# Reshaping an antibody against an acyl carrier protein

The target, an acyl carrier protein from Streptomyces celluloflavus: MNADARPTDTIHPADTTHPTASIRRIVLDFLEIEDAELTDTGRFREEYNASSLTAIEIQAELEREFRIVLGNEQARRMVNLATTCNVVGEALAEARAPGQTTAAHHGQRASA

The starting antibody Fv: VH: EVQLVESGGGLVQPGGSLRLSCAASGFTSDRTITHWVRQAPGKGLEWVASIYPSYGLTSYADSVKGRFTISADTSKNTAYLQMNSLRAEDTAVYYCARHTLGYYPSSLGYALEYWGQGTLVTVSS VL: DIQMTQSPSSLSASVGDRVTITCRASQSNPYYLAWYQQKPGSAPSLLIYSASTLYSGVPSRFSGSRSGTDFTLTISSLQPEDFATYYCQQAKNILQFTFGQGTKVEIK

In silico complex, binder last:
């Protein structure tokens, strides 16, 4: 039992297949829509009337739930459920690779 | 450690103005939202206004909209509540409270973890 | 402004009693819901956040639960230091909050 009592504290960072259910629940809670209405590609802003406040809220709760920090570039990519899952998955993988920030991102990182 | 200290309360006549300050220390995140919450004598808690300086966002309860203005000076880690056109029903202890969004350090979502001790505003003839 | 209904407005209880306080919120999102304790002359202090998560240092006799838009604070065995006023709080969003009207728990 986790002393912190967070609902998904036990989601393991290396296995991203389990975060999808938690991400979906968080998105549904803040969009306040029925489960059946949310599709993988339905756009939060355009199809579900998400405000910029709602977007900030979803980002913040995902960060809290998964113990990650999302930058502005990552946040801008979270436009639907599918891209949100990808962003969170990437951030979880980054959190497990100590000290990795951006050194490998530019110019195709072939071994150098 | 984390502290919030309110100041600026006092006695004022109806129609008058006061400016409250909430000086914060021990906070390191720019994802922090400051709220003013008031409590009239013998009554419950009433949310009044909030500010999220990082996004330039503010919000007000209907009861104070148009009369109160919340602002912040991030260089001083201080939030302000300018209260104009004060009425007897504005008499209350005014608390500032804060919460931090995201994961740092173990943010509590929408719960107000940090509260000041309050400053009394009395609006009376 | 969003509306919350907190009940009861007051209750009398003895040490050792089980106490239940309820809030009916306008939204079912549990992340928006918190519970506070306030003693006379003091600022409120956080008990429960995200509807059911116990804040650090709060005794385990306190618990929170949710059924739809109905939220409950339970004190399983009331202690002398628990005689206070309790508030639920709901966020509409990150910038707009509403408190229940409070429940005063008094010594019987």

Numbering runs sequentially along each chain. Antibody residues are marked heavy or light, and all others belong to the target. Every structure and binding effect here is inferred by computation, not observed in an experiment.

The site is largely helical and mixes acidic with hydrophobic side chains. Light Y31, light Y32 and heavy Y110 gather around target F30, while CDR-L3 covers L53, I56 and E57. Heavy L101 lies against A60, and heavy R31 and heavy Y103 meet E63.

## 1. What does heavy Y52N do?

Predicted affinity falls sharply, and the starting design remains the working design. This CDR-H2 tyrosine only grazes target I56, yet with the smaller, polar asparagine no reliable binding arrangement emerges. So slight a contact does not explain the loss, though the ring may support the neighboring loops.

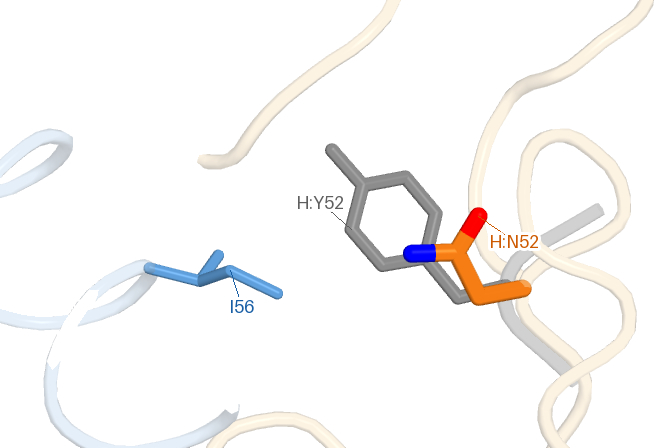
Heavy Y52N overlaid on the earlier pose near I56, with the old side chain gray, the new one orange and the target blue. Only one of the repeated predictions is pictured each time, with dashes for its possible hydrogen bonds; a bond that most other predictions lack is treated as absent in the text.

## 2. What follows from heavy S107W?

Predicted affinity is essentially unchanged, so the serine stays. In CDR-H3, it only brushes target R64, whereas tryptophan lies against both R64 and I11. The antibody repositions and light Y31 also reaches R64, but the added contact brings no net benefit.

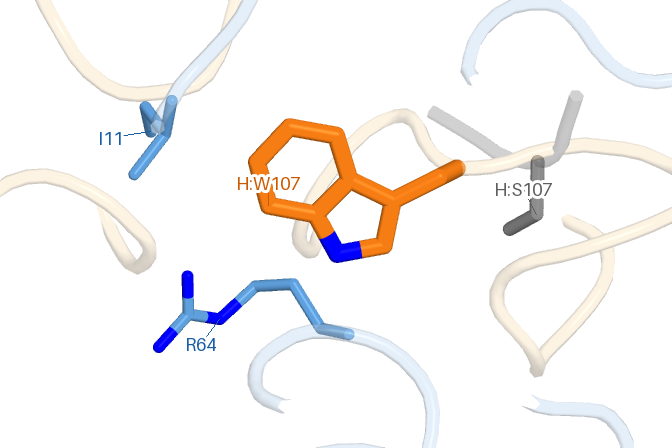
Heavy S107W with target I11 and R64.

## 3. How does light Q27N fare?

The variant is expected to be a stronger binder and becomes the working design. The CDR-L1 glutamine scarcely reaches target E32, while asparagine, one carbon shorter, rests against it and forms a hydrogen bond. Its amide may be better placed in this pose, although light I94 loses contact with I56 and light L95 with L53.

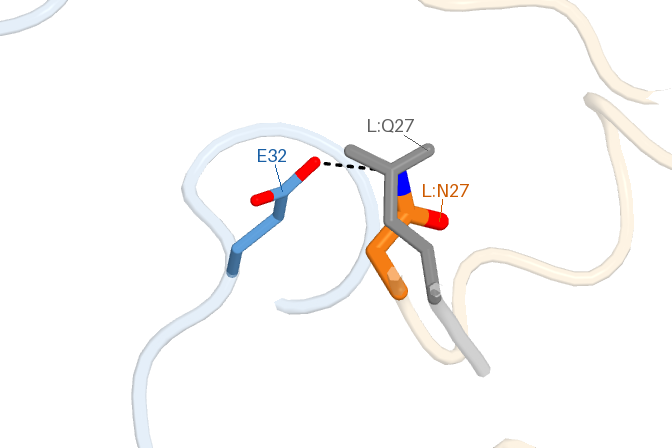
Light Q27N with target E32.

## 4. What comes of heavy Y110Q + light Y32R?

Predicted affinity rises, and both substitutions are kept. The two tyrosines, in CDR-H3 and CDR-L1, lie against target F30 and E57, with light Y32 also hydrogen-bonding to E57. Now heavy Q110 hydrogen-bonds to E57, and light R32 keeps the F30 contact while forming salt bridges with E32 and E57.

The pose adjusts, breaking the hydrogen bonds from light N27 to E32 and from the light I94 backbone to E57. A positive charge plausibly suits this acidic patch, but the gain belongs to the pair.

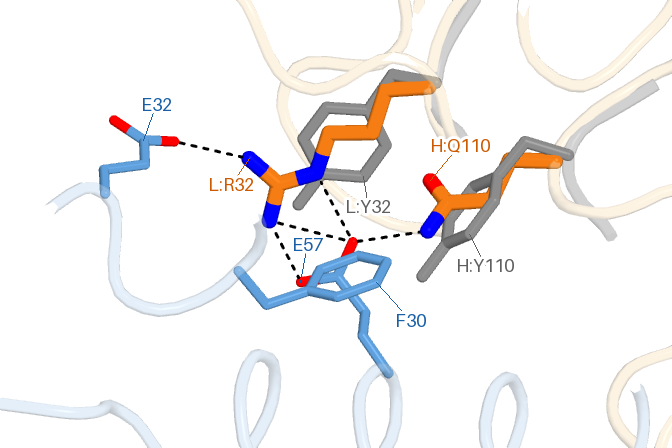
Heavy Y110Q + light Y32R with target F30, E32 and E57.

## 5. Where does heavy R31I lead?

This variant is expected to be a much weaker binder and is set aside. The CDR-H1 arginine forms a salt bridge with target E63, which the short, uncharged isoleucine cannot do, and the complex can no longer be modelled with confidence. The charge pair is probably an anchor.

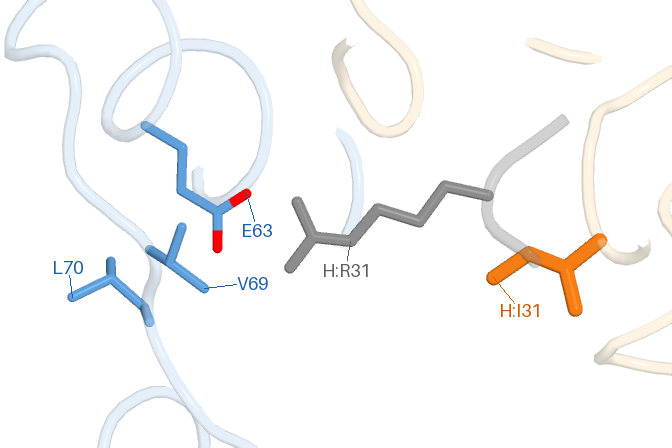
Heavy R31I overlaid on the earlier pose, with target E63, V69 and L70.

## 6. What is the effect of heavy S107G?

Predicted affinity rises, and the glycine joins the working design. By now this CDR-H3 serine touches target R64 and hydrogen-bonds to it through its backbone. Glycine gives up the side-chain contact but keeps the bond as the antibody resettles. Since tryptophan added nothing here, backbone freedom may count for more than bulk.

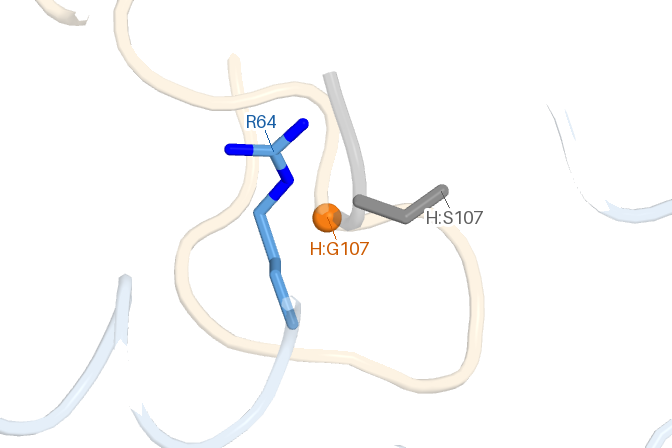
Heavy S107G with target R64.

## 7. What happens with light N27Q + light T53N?

The pair is expected to make a weaker binder, and neither is kept. The restored CDR-L1 glutamine hydrogen-bonds to target E32, which the asparagine now hardly touches. In CDR-L2, light N53 skims R64, where threonine had no lasting contact. However, the pose changes and heavy G107 loses its backbone bond to R64, which may outweigh the new contacts.

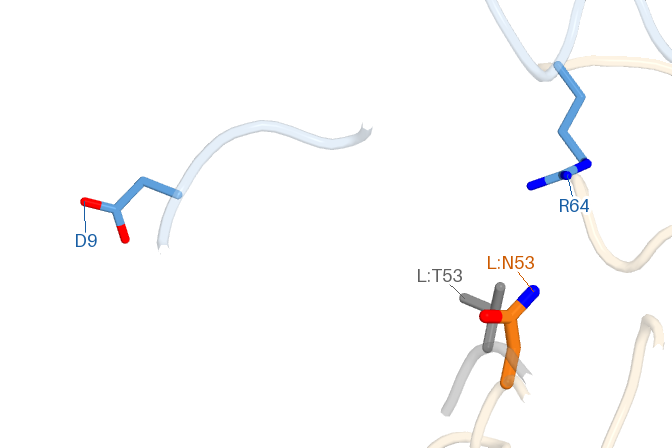
Light T53N with target D9 and R64.

## 8. What does heavy G26I + light Y49L bring?

Predicted affinity holds about level, and the working design stands. The CDR-H1 glycine grazes target A110, and isoleucine finds no stable partner. At light framework position 49, tyrosine and leucine alike just brush R64. Although the pose moves, both positions stay peripheral, which fits the outcome.

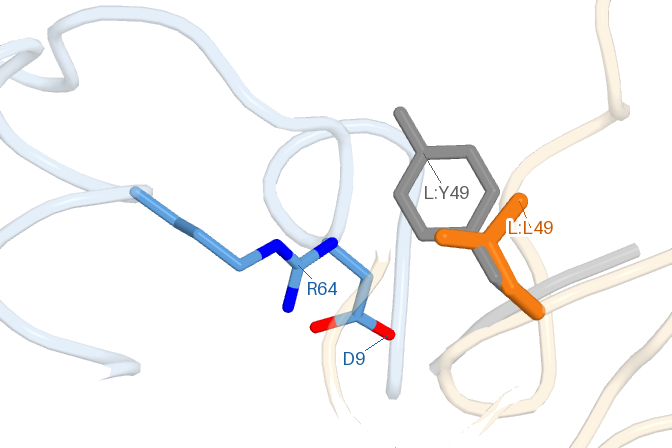
Light Y49L with target D9 and R64.

## 9. How does heavy F27V + heavy G109N + light Y49L + light L54G turn out?

This variant is expected to be a stronger binder, and all four substitutions are carried forward. In CDR-H3, heavy G109 only skims target E61 and R64. Asparagine rests against A60 and hydrogen-bonds to both the A60 backbone and E61, a good use of a small amide.

In CDR-L2, light L54 has no lasting contact, but glycine bonds backbone to backbone with R109 in the target's C-terminal tail. Heavy V27 in CDR-H1 gives up the phenylalanine's contacts with target G107 and Q108, while light L49 lightly touches R64 and target G107.

In the new pose, heavy S106, heavy L108 and heavy E113 all engage target H106. Heavy L101 leaves A60, heavy Q110 loses its bond to E57, and light R32 its bridge to E32. No one substitution can claim the gain.

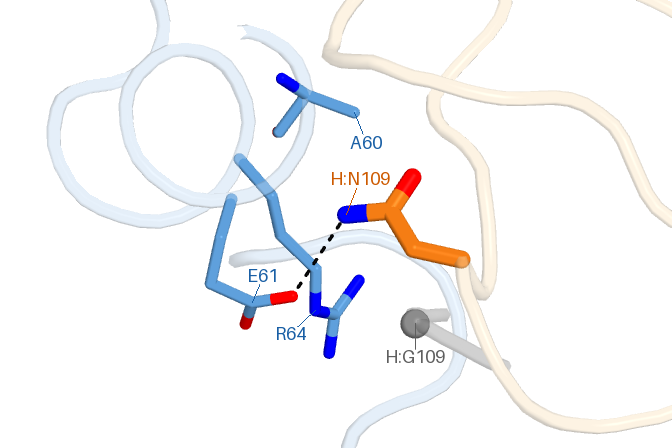
Heavy G109N with target A60, E61 and R64.

## 10. What about heavy Y103W + light G54S?

Predicted affinity stays much the same, so neither is adopted. In CDR-H3, tryptophan covers target E63, R67 and I68 just as tyrosine does. The CDR-L2 serine loses the backbone bond to target R109, and the three H106 contacts vanish as the pose moves. Either these tail contacts are worth little or the larger ring compensates.

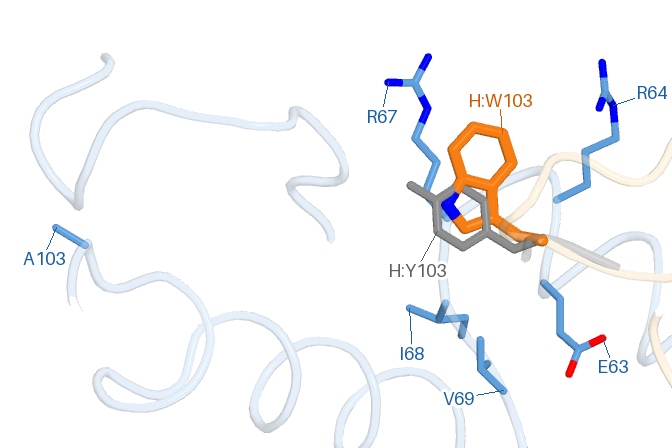
Heavy Y103W with target E63, R64, R67 and I68.

## 11. What results from light Y31W?

Predicted affinity falls, and the tyrosine is retained. This CDR-L1 ring lies against target I26, D29, F30 and E61. Tryptophan keeps all four, adds I11 and hydrogen-bonds to D29. But the antibody shifts, taking heavy Y103 off E63 and I68 and heavy S106 off H106. The larger ring seems to gain locally at the heavy chain's expense.

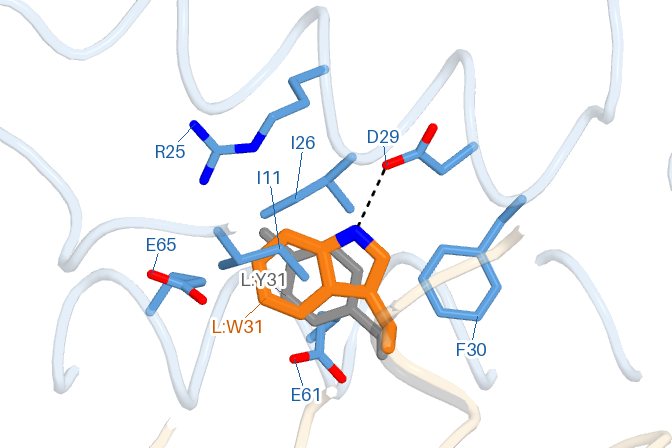
Light Y31W with target I11, I26, D29, F30 and E61.

## 12. How does heavy R31Y + heavy N109V compare?

A far weaker binder is expected, and both are dropped. In CDR-H1, tyrosine forfeits the arginine's salt bridge to target E63 and its hydrogen bond to the L70 backbone. In CDR-H3, valine cannot make the asparagine's bonds to A60 and E61 and merely grazes R64.

In the altered pose, light S50 gains a bond to R64, but heavy G107 loses its own and heavy Y103 leaves E63. Losing the arginine could be enough, as heavy R31I suggests, so the valine's share is unclear.

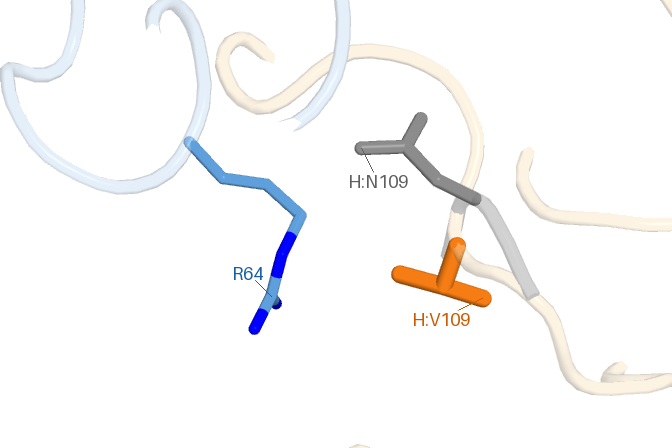
Heavy N109V with target R64.

## 13. What does light N27Q do alone?

Predicted affinity drops steeply, so the asparagine stays. It makes only glancing contact with target E32 from CDR-L1, and glutamine makes none that lasts. The pose changes, and CDR-H3 loses bonds to R64 and E61 and a contact with H106, although heavy Y52 and heavy Y103 gain contacts. The effect appears indirect, since the local contacts cannot account for it.

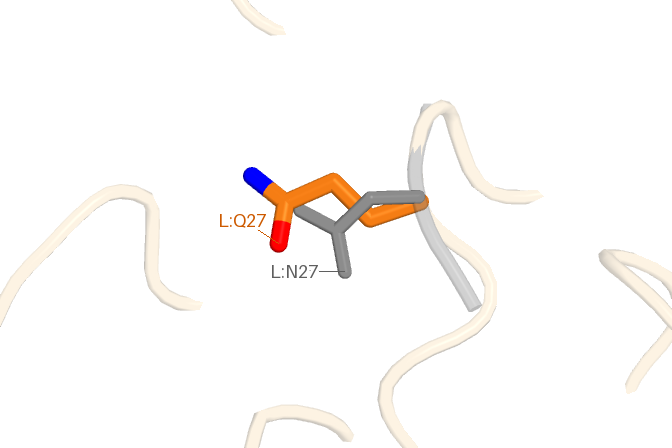
Light N27Q, with no target residue near enough to be drawn.

## 14. Where does light P30K leave the design?

The variant is expected to be a weaker binder and is not kept. The CDR-L1 proline just brushes target D29, whereas lysine forms a salt bridge with E32. Yet the antibody moves, and CDR-H3 loses its backbone bond to R64 and two contacts with H106. Proline's rigidity may help position the loop.

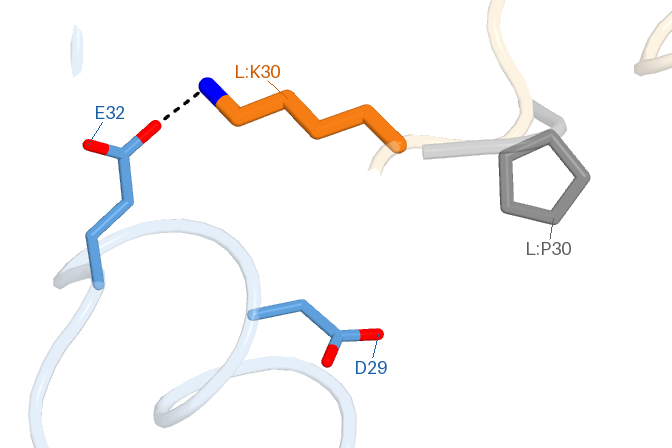
Light P30K with target D29 and E32.

## 15. What follows from heavy S106G + heavy N109G + light N27Q + light G54L?

Predicted affinity falls, leaving the working design as it is. In CDR-H3, heavy G106 loses the serine's contact with target H106, and heavy G109 loses the bonds to A60 and E61. Light Q27 leans more fully on E32, but light L54 gives up the backbone bond to target R109.

As the pose shifts, further tail contacts go, while heavy L101 returns to A60 and heavy Q110 to E57. The exchange appears unfavorable, though the cost cannot be assigned to one substitution.

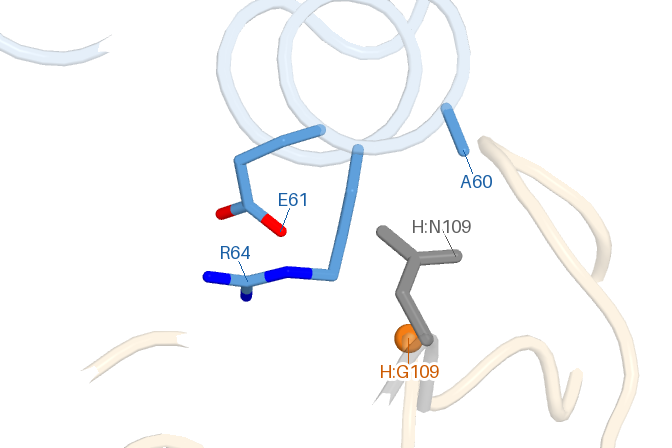
Heavy N109G with target A60, E61 and R64.

## 16. What comes of heavy L57I + light N29K + light P30H + light Y55E?

This variant is expected to be a weaker binder and is passed over. In CDR-H2, isoleucine swaps a faint contact with target L53 for one with I56. In CDR-L1, lysine trades the asparagine's hydrogen bond to the D29 backbone for contact with E32, and histidine reaches F30. The CDR-L2 glutamate loses the tyrosine's contact with target G107.

The new pose gives light R32 a salt bridge to E61 but puts it near the like-charged R64, and heavy Y103 leaves E63 and I68. Any of these disruptions could contribute.

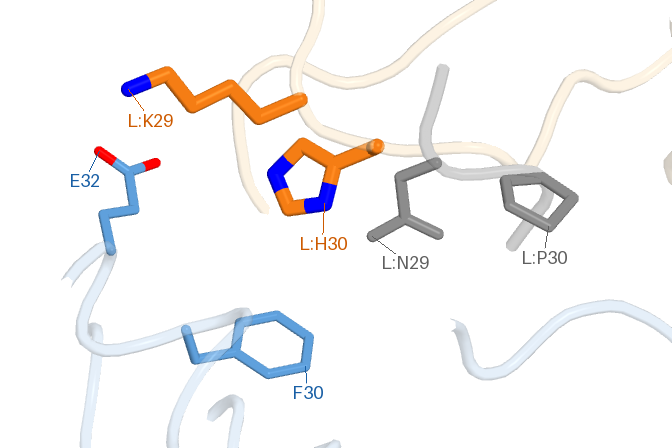
Light N29K + light P30H with target F30 and E32.

## What does this target want from a binder?

The best design is variant 9, which is expected to be a far stronger binder than the start and has a confidently modelled interface. It carries heavy F27V + S107G + G109N + Y110Q and light Q27N + Y32R + Y49L + L54G.

Its sequence: VH: EVQLVESGGGLVQPGGSLRLSCAASGVTSDRTITHWVRQAPGKGLEWVASIYPSYGLTSYADSVKGRFTISADTSKNTAYLQMNSLRAEDTAVYYCARHTLGYYPSGLNQALEYWGQGTLVTVSS VL: DIQMTQSPSSLSASVGDRVTITCRASNSNPYRLAWYQQKPGSAPSLLILSASTGYSGVPSRFSGSRSGTDFTLTISSLQPEDFATYYCQQAKNILQFTFGQGTKVEIK

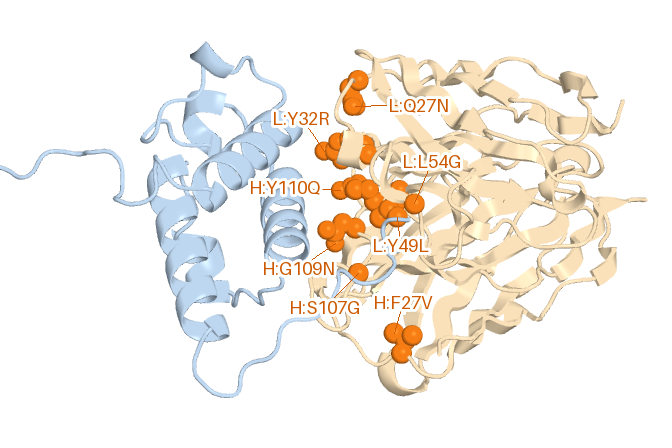
The final complex, with the target pale blue, the binder pale orange and side chains that differ from the start as orange spheres.

The predictions favor positive charge facing the target's glutamates: arginine at heavy 31 for E63 and, with less direct evidence, at light 32 for E57. They favor tyrosine at light 31 against F30 and an aromatic ring at heavy 103 against E63, R67 and I68. In CDR-H3, glycine suits heavy 107, whose backbone meets R64, and asparagine appears to suit heavy 109 beside A60 and E61, though it is never tested alone.

Heavy Y55, light I94 and light L95 supply hydrophobic cover for I56 and L53. CDR-L2, the nearby framework and CDR-H3 hold the target's tail, but the value of that grip is less certain. Heavy Y52, light N27 and light P30 are favored despite making little contact.

The predictions argue against removing heavy R31, lengthening light N27 or enlarging light Y31, and against any new local contact that pulls CDR-H3 away from E61, E63 and R64.